# Designing a minibinder against ribosome-binding factor A

Target, ribosome-binding factor A from the Terrabacteria group: MSIKTKRIASLLMEEISDILQNEVNDSDIRFVTITDCKVDADLTLAQVYCTVLDESKKDKCLHDLNEAKGFIKTELAKRKLEIRRIPDLRFIYDESIEYASRIEKIISEINE

Starting binder: ESPALRVIREARRLVEEMEREPGISERMRRFLKVLKLQLDQMERYELSREQVISILASKAERAGSPDLARFAEEAKRQ

All structures and binding effects described here are computed, and none has been measured.

## Around target L53 and I97

The first variant is L47M+Q51R. Binder L47, in a loop, grazes target L53, while Q51 in helix 3 has no lasting contact. Predicted binding is essentially unchanged, so the starting sequence remains the working design. M47 rests against target F31 and L53, and R51 forms a salt bridge with target D54, but repulsion from nearby target K57 may offset these gains.

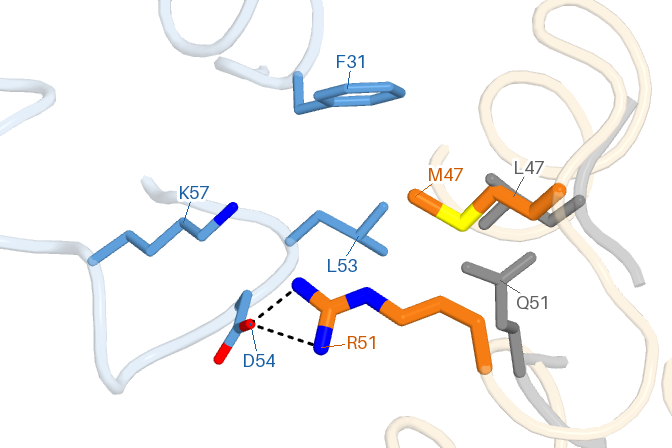
L47M+Q51R beside target F31, L53, D54 and K57, with old side chains gray, new ones orange and target residues blue. These views use one predicted model apiece and draw its polar contacts as dashes; some don't hold up in repeat predictions, and the text doesn't count them.

In R30F+G64I, binder R30 in helix 2 starts out brushing target S96 and I97, and loop residue G64 brushing target Y99. The pair is computed to be strongly unfavorable. The binder cannot be placed reliably, leaving no contacts to explain the result.

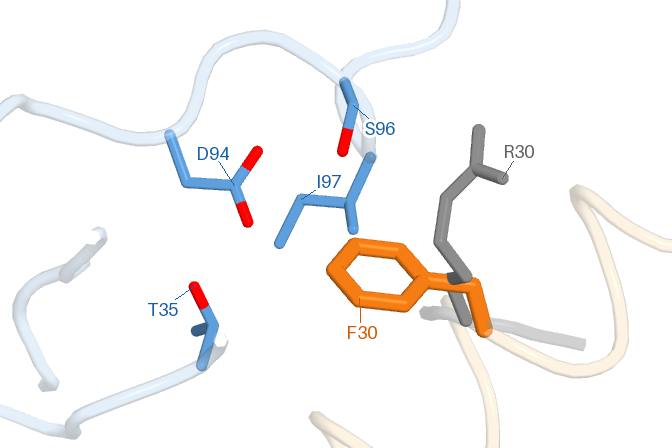
R30F superimposed on the earlier pose, near target T35, D94, S96 and I97.

V34Q+R62S replaces a helix 2 valine lying against target T35 and I97, and a helix 3 arginine that forms salt bridges with target E55 and E98. It is predicted to impair binding. Q34 hydrogen-bonds to target D94 but leaves I97, S62 makes only a hydrogen bond to target E55, and binder R27 loses target Y99. The new polar bonds may not repay the lost packing.

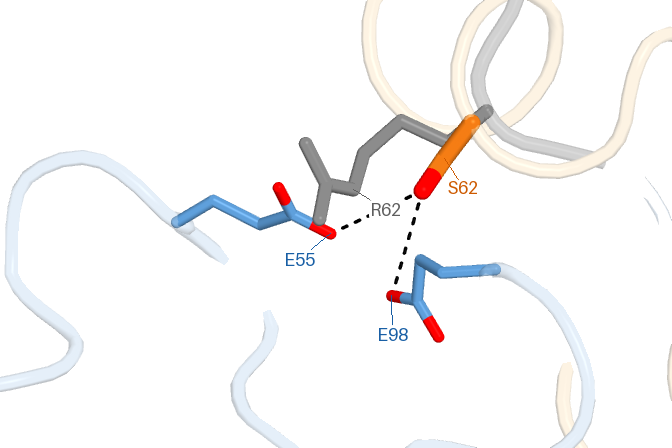
R62S with target E55 and E98.

V52I+S58D changes two binder residues in helix 3 that have no persistent target contact. The computed effect is neutral. I52 stays off the target and D58 only skims target E55, so both positions seem peripheral.

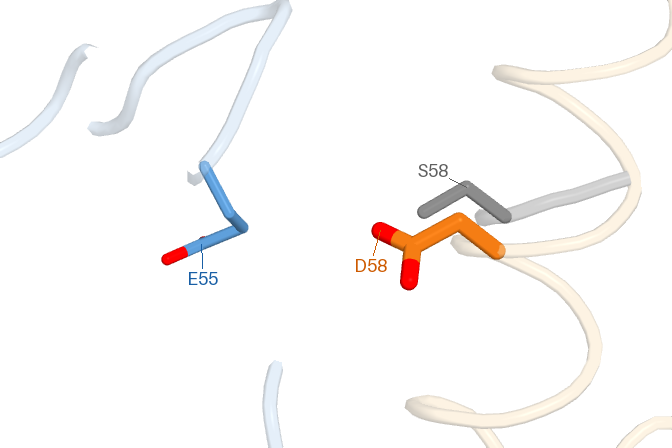
S58D next to target E55.

F31E+G64D puts acids at binder F31 in helix 2 and at G64, which lightly touch target I97 and Y99, respectively. The variant is predicted to impair binding severely, and no dependable pose emerges. A charge beside a hydrophobic side chain could be costly, as could losing glycine's backbone freedom.

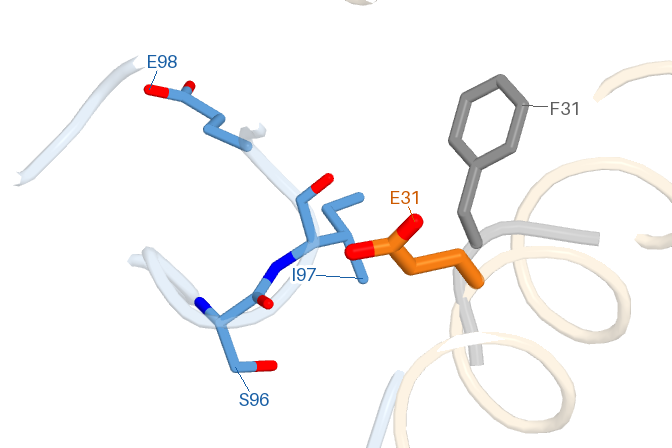
F31E overlaid on the earlier pose, with target S96, I97 and E98.

V34I+L47F enlarges binder V34, which meets target T35 and I97, and L47, at the edge of target L53. It is predicted to improve binding and becomes the working design. I34 keeps only target T35, while F47 covers target F31 and L53. Binder Q41 and I55 gain contact with target F31 and D54, and binder K59 pairs with target E55, although helix 2 loosens around target V32 and T33. An aromatic ring plausibly suits this hydrophobic patch, but neither replacement is tested alone.

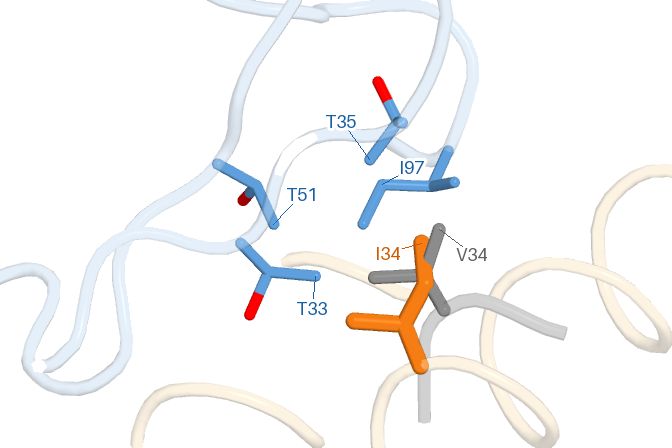
V34I among target T33, T35, T51 and I97.

F31L+A63L alters binder F31, now firmly against target I97, and A63 in helix 3, which just reaches target I97 and Y99. It is computed to be unfavorable. L31 retains target I97, and L63 finds no stable partner. Binder R27 loses its packing on target I97, and binder R30 its bonds to target D94 and S96, suggesting that this end of helix 2 sits less well.

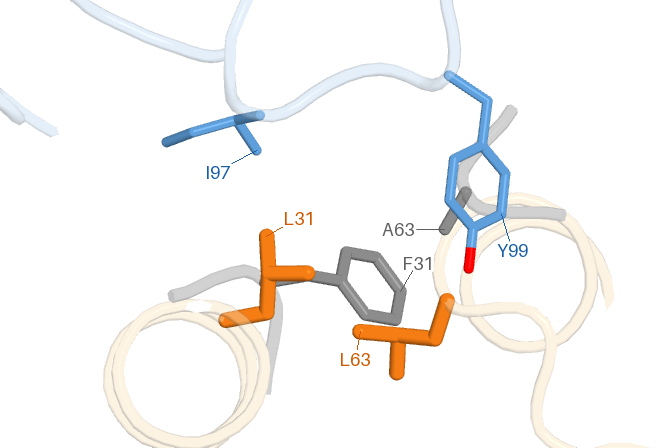
F31L+A63L beside target I97 and Y99.

L37F+I55F places rings at binder L37 in helix 2, which grazes target T33, and I55 in helix 3, which lies against target L53 and D54. This is predicted to impair binding greatly. The binder's placement becomes uncertain, so crowding is only a possible explanation.

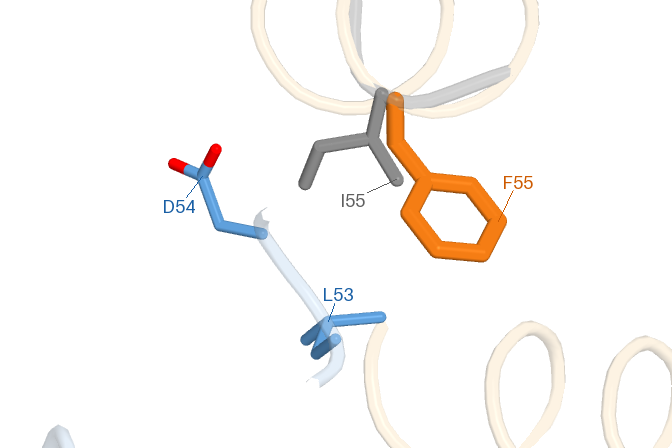
I55F laid onto the earlier pose, beside target L53 and D54.

R27K+G64Y changes binder R27 in helix 2, which contacts target I97 and Y99 and bonds to the I97 backbone, along with the glycine near target Y99. The result is computed to be highly unfavorable. K27 and Y64 instead meet target A100 and K105, and binder R62 loses its backbone bond to target Y99. Every variant lacking G64 fares badly, hinting that the loop needs glycine.

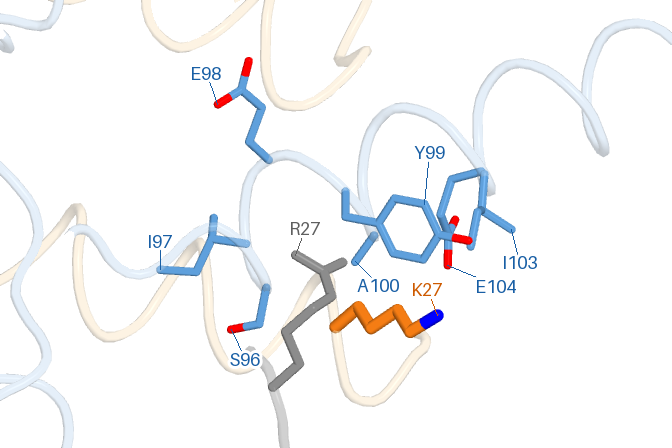
R27K near target I97, Y99, A100 and E104.

F31Y+I55V adds a hydroxyl to the binder ring on target I97 and shortens the isoleucine on target L53 and D54. It is predicted to impair binding. Y31 scarcely reaches target I97, binder R27 stops packing there, and V55 keeps only target L53. Thinner packing at both sites is a likely cause.

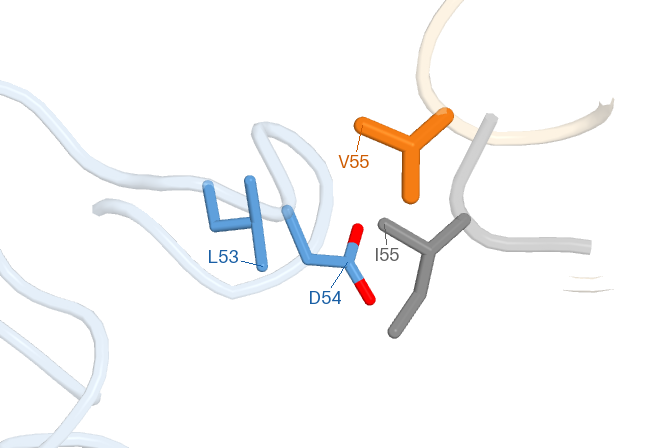
I55V with target L53 and D54.

## The patch at target Q21, F31 and L53

F47W+R62H replaces the binder ring on target F31 and L53, and the arginine that pairs with target E55 and E98, bonds to the target Y99 backbone and lies near the like charge of target K58. The variant is computed to be favorable and becomes the working design. W47 keeps both hydrophobic contacts, adds target R30 and hydrogen-bonds to target Q21, while H62 simply rests on target E55. The binder shifts: its R27 leaves target I97 and Y99 for S101, and the backbones of its E26 and R27 bond to target E104. Tryptophan's broad ring and NH donor may be responsible, though relief of charge repulsion could also contribute.

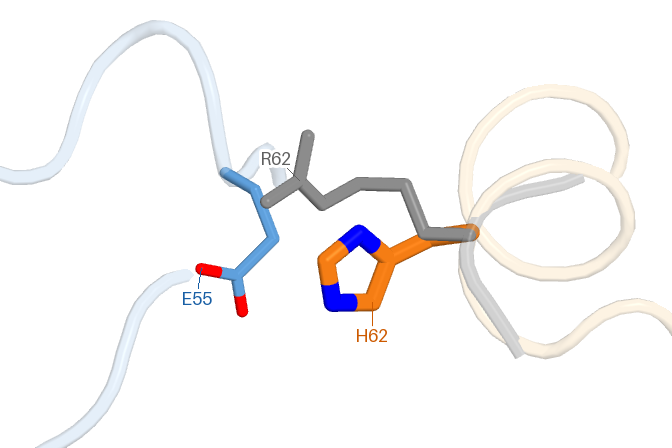
R62H beside target E55, with the old binder superimposed on the new pose.

Y45L+W47M removes that tryptophan together with binder Y45 in helix 2, which lies against target D18 and Q21 and bonds to the D18 backbone. It is predicted to impair binding. L45 moves to target R30 and F31, M47 holds only target F31, and the links to target S101 and E104 disappear. Neither new side chain can donate a hydrogen bond, which may explain part of the cost.

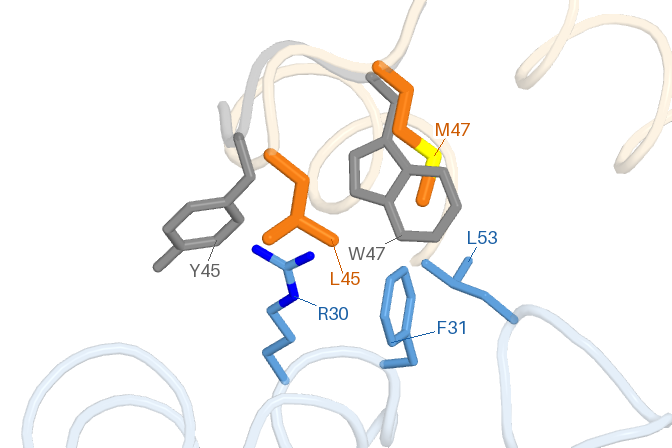
Y45L+W47M with target R30, F31 and L53, the old binder overlaid on the new pose.

In L37K+I55V, binder L37 starts against target T35, and I55 against target F31 and L53. The combination is computed to be very unfavorable. In a shifted pose, K37 meets target T33, V55 hardly reaches target L53, and the bonds to target E104 break. A charge against the target strand and reduced hydrophobic bulk could each hurt.

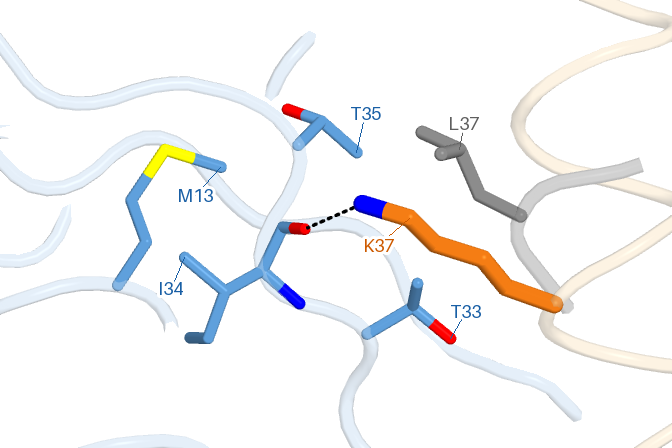
L37K near target M13, T33, I34 and T35.

## Target E14, the T33 strand and their surroundings

R44V+I55V pairs the same shortening of I55 with replacement of binder R44, the helix 2 partner of target E14 in a salt bridge. It is predicted to impair binding sharply. V44 has no lasting contact and V55 loses target F31. The hydrogen bonds from binder Q38 to target T33 and from binder W47 to target Q21 also go, so the disruption appears to spread beyond the replaced residues.

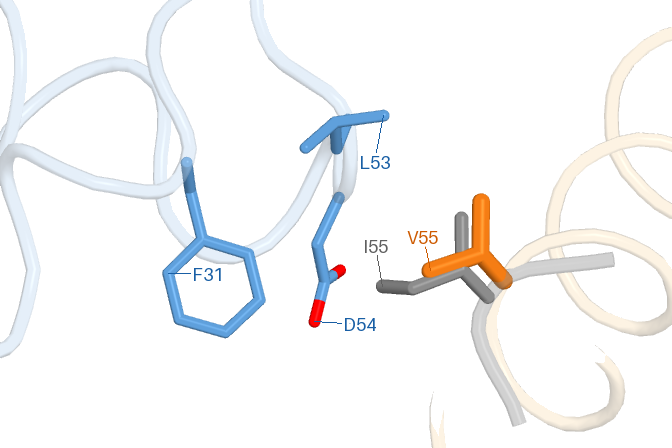
I55V beside target F31, L53 and D54.

S25F+Q41K changes a binder loop serine that skims target E104, and Q41 in helix 2, which hydrogen-bonds to target T33 and the backbone of target R30 and V32. It is computed to be strongly unfavorable, with no trustworthy pose. Glutamine both donates and accepts hydrogen bonds, whereas lysine only donates and probably cannot sustain that network. S25F may share the blame.

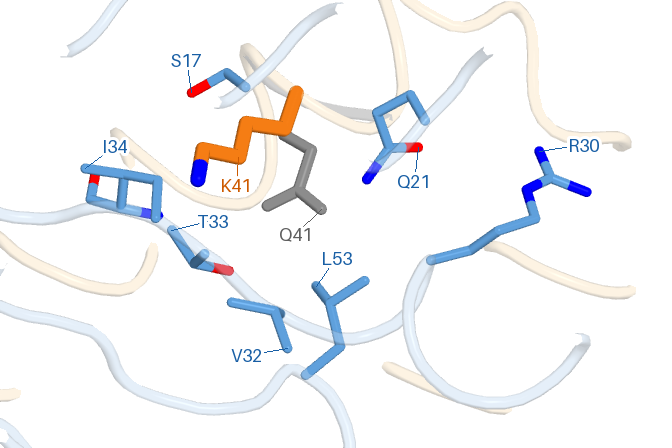
Q41K superimposed on the earlier pose, near target R30, V32, T33 and L53.

L37F+Y45F enlarges the binder leucine on target T35 and removes the hydroxyl from the tyrosine bonded to target D18. The pair is predicted to impair binding. F37 meets target Q21 and T33, F45 turns to target R30 and F31, and the binder shifts, its R27 returning to target I97 and Y99. The hydroxyl and the smaller leucine may help hold the working pose.

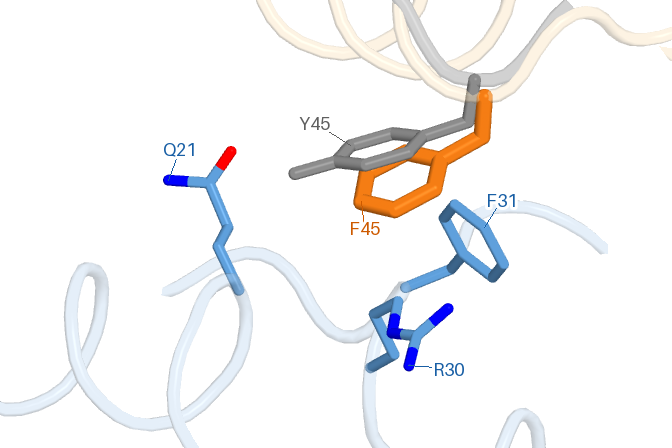
Y45F with target Q21, R30 and F31, the old binder laid onto the new pose.

S25D+M42F alters the binder serine near target E104 and a helix 2 methionine on target L53. This variant is computed to be highly unfavorable. F42 still meets target L53, but D25 brings a negative charge near target E104, which loses its bonds to the binder backbone. Repulsion is plausible, though the bulkier ring may also matter.

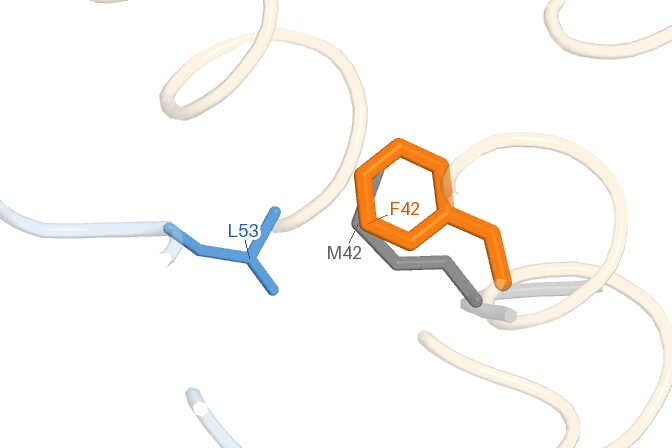
M42F beside target L53.

R44L+I55A replaces the binder arginine paired with target E14 and the isoleucine over target F31 and L53. It is predicted to impair binding severely. L44 settles on target Q21, A55 only brushes target L53, and the pose shifts away from target S101 and E104. Losing both a charge pair and hydrophobic bulk probably leaves the binder poorly anchored.

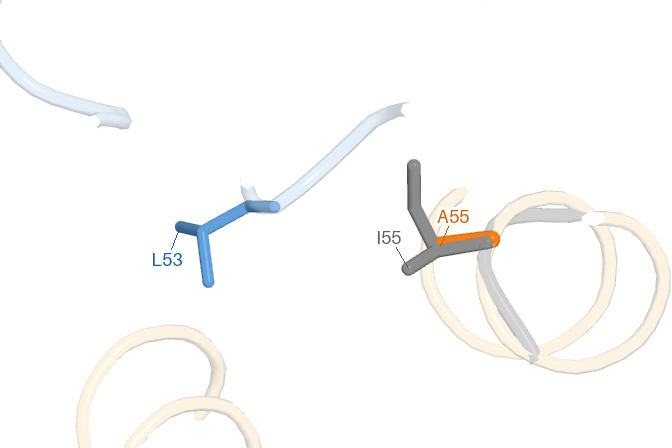
I55A near target L53, with the old binder overlaid on the new pose.

F31I+R44M changes the binder ring on target I97 and, again, the partner of target E14. It is computed to be very unfavorable. I31 still touches target I97 and M44 meets target Q21, but the bonds to target E104 vanish. With I55 intact here, the result adds support for a role of the salt bridge, without isolating it.

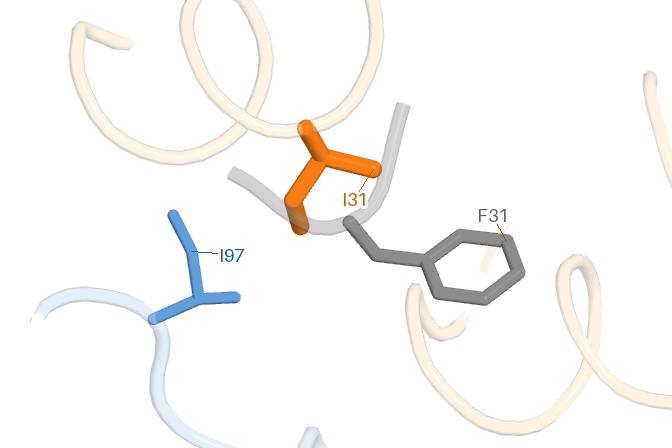
F31I next to target I97.

## The interface as a whole

The best design carries V34I+L47W+R62H and is predicted to improve binding greatly over the start, with a confidently modelled interface.

Final binder: ESPALRVIREARRLVEEMEREPGISERMRRFLKILKLQLDQMERYEWSREQVISILASKAEHAGSPDLARFAEEAKRQ

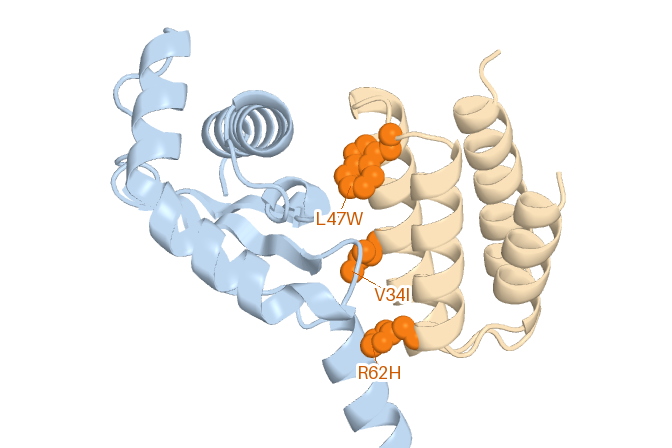
The final complex, with the target pale blue, the binder pale orange and side chains that differ from the start as orange spheres.

Because replacements always come in pairs, preferences at single positions are inferences. The predictions favor hydrophobic cover for target F31 and L53: a large aromatic at binder position 47, with tryptophan also bonding to target Q21, and isoleucine at 55, supported by M42. Binder F31 and I34 cover target I97, and binder L37 lies on target T35.

Beside this packing, they favor matched polar groups: binder Q38 and Q41 bonding to target T33 and nearby backbone, a positive R44 opposite target E14, and Y45 bonding to target D18. The binder backbone at E26 and R27 engages target E104, while position 62 can do without its salt bridges.

The predictions argue against shrinking or enlarging binder I55, making position 44 hydrophobic, replacing binder F31 or G64, putting lysine at 37 or 41 or phenylalanine at 37, and bringing an acid close to target E104.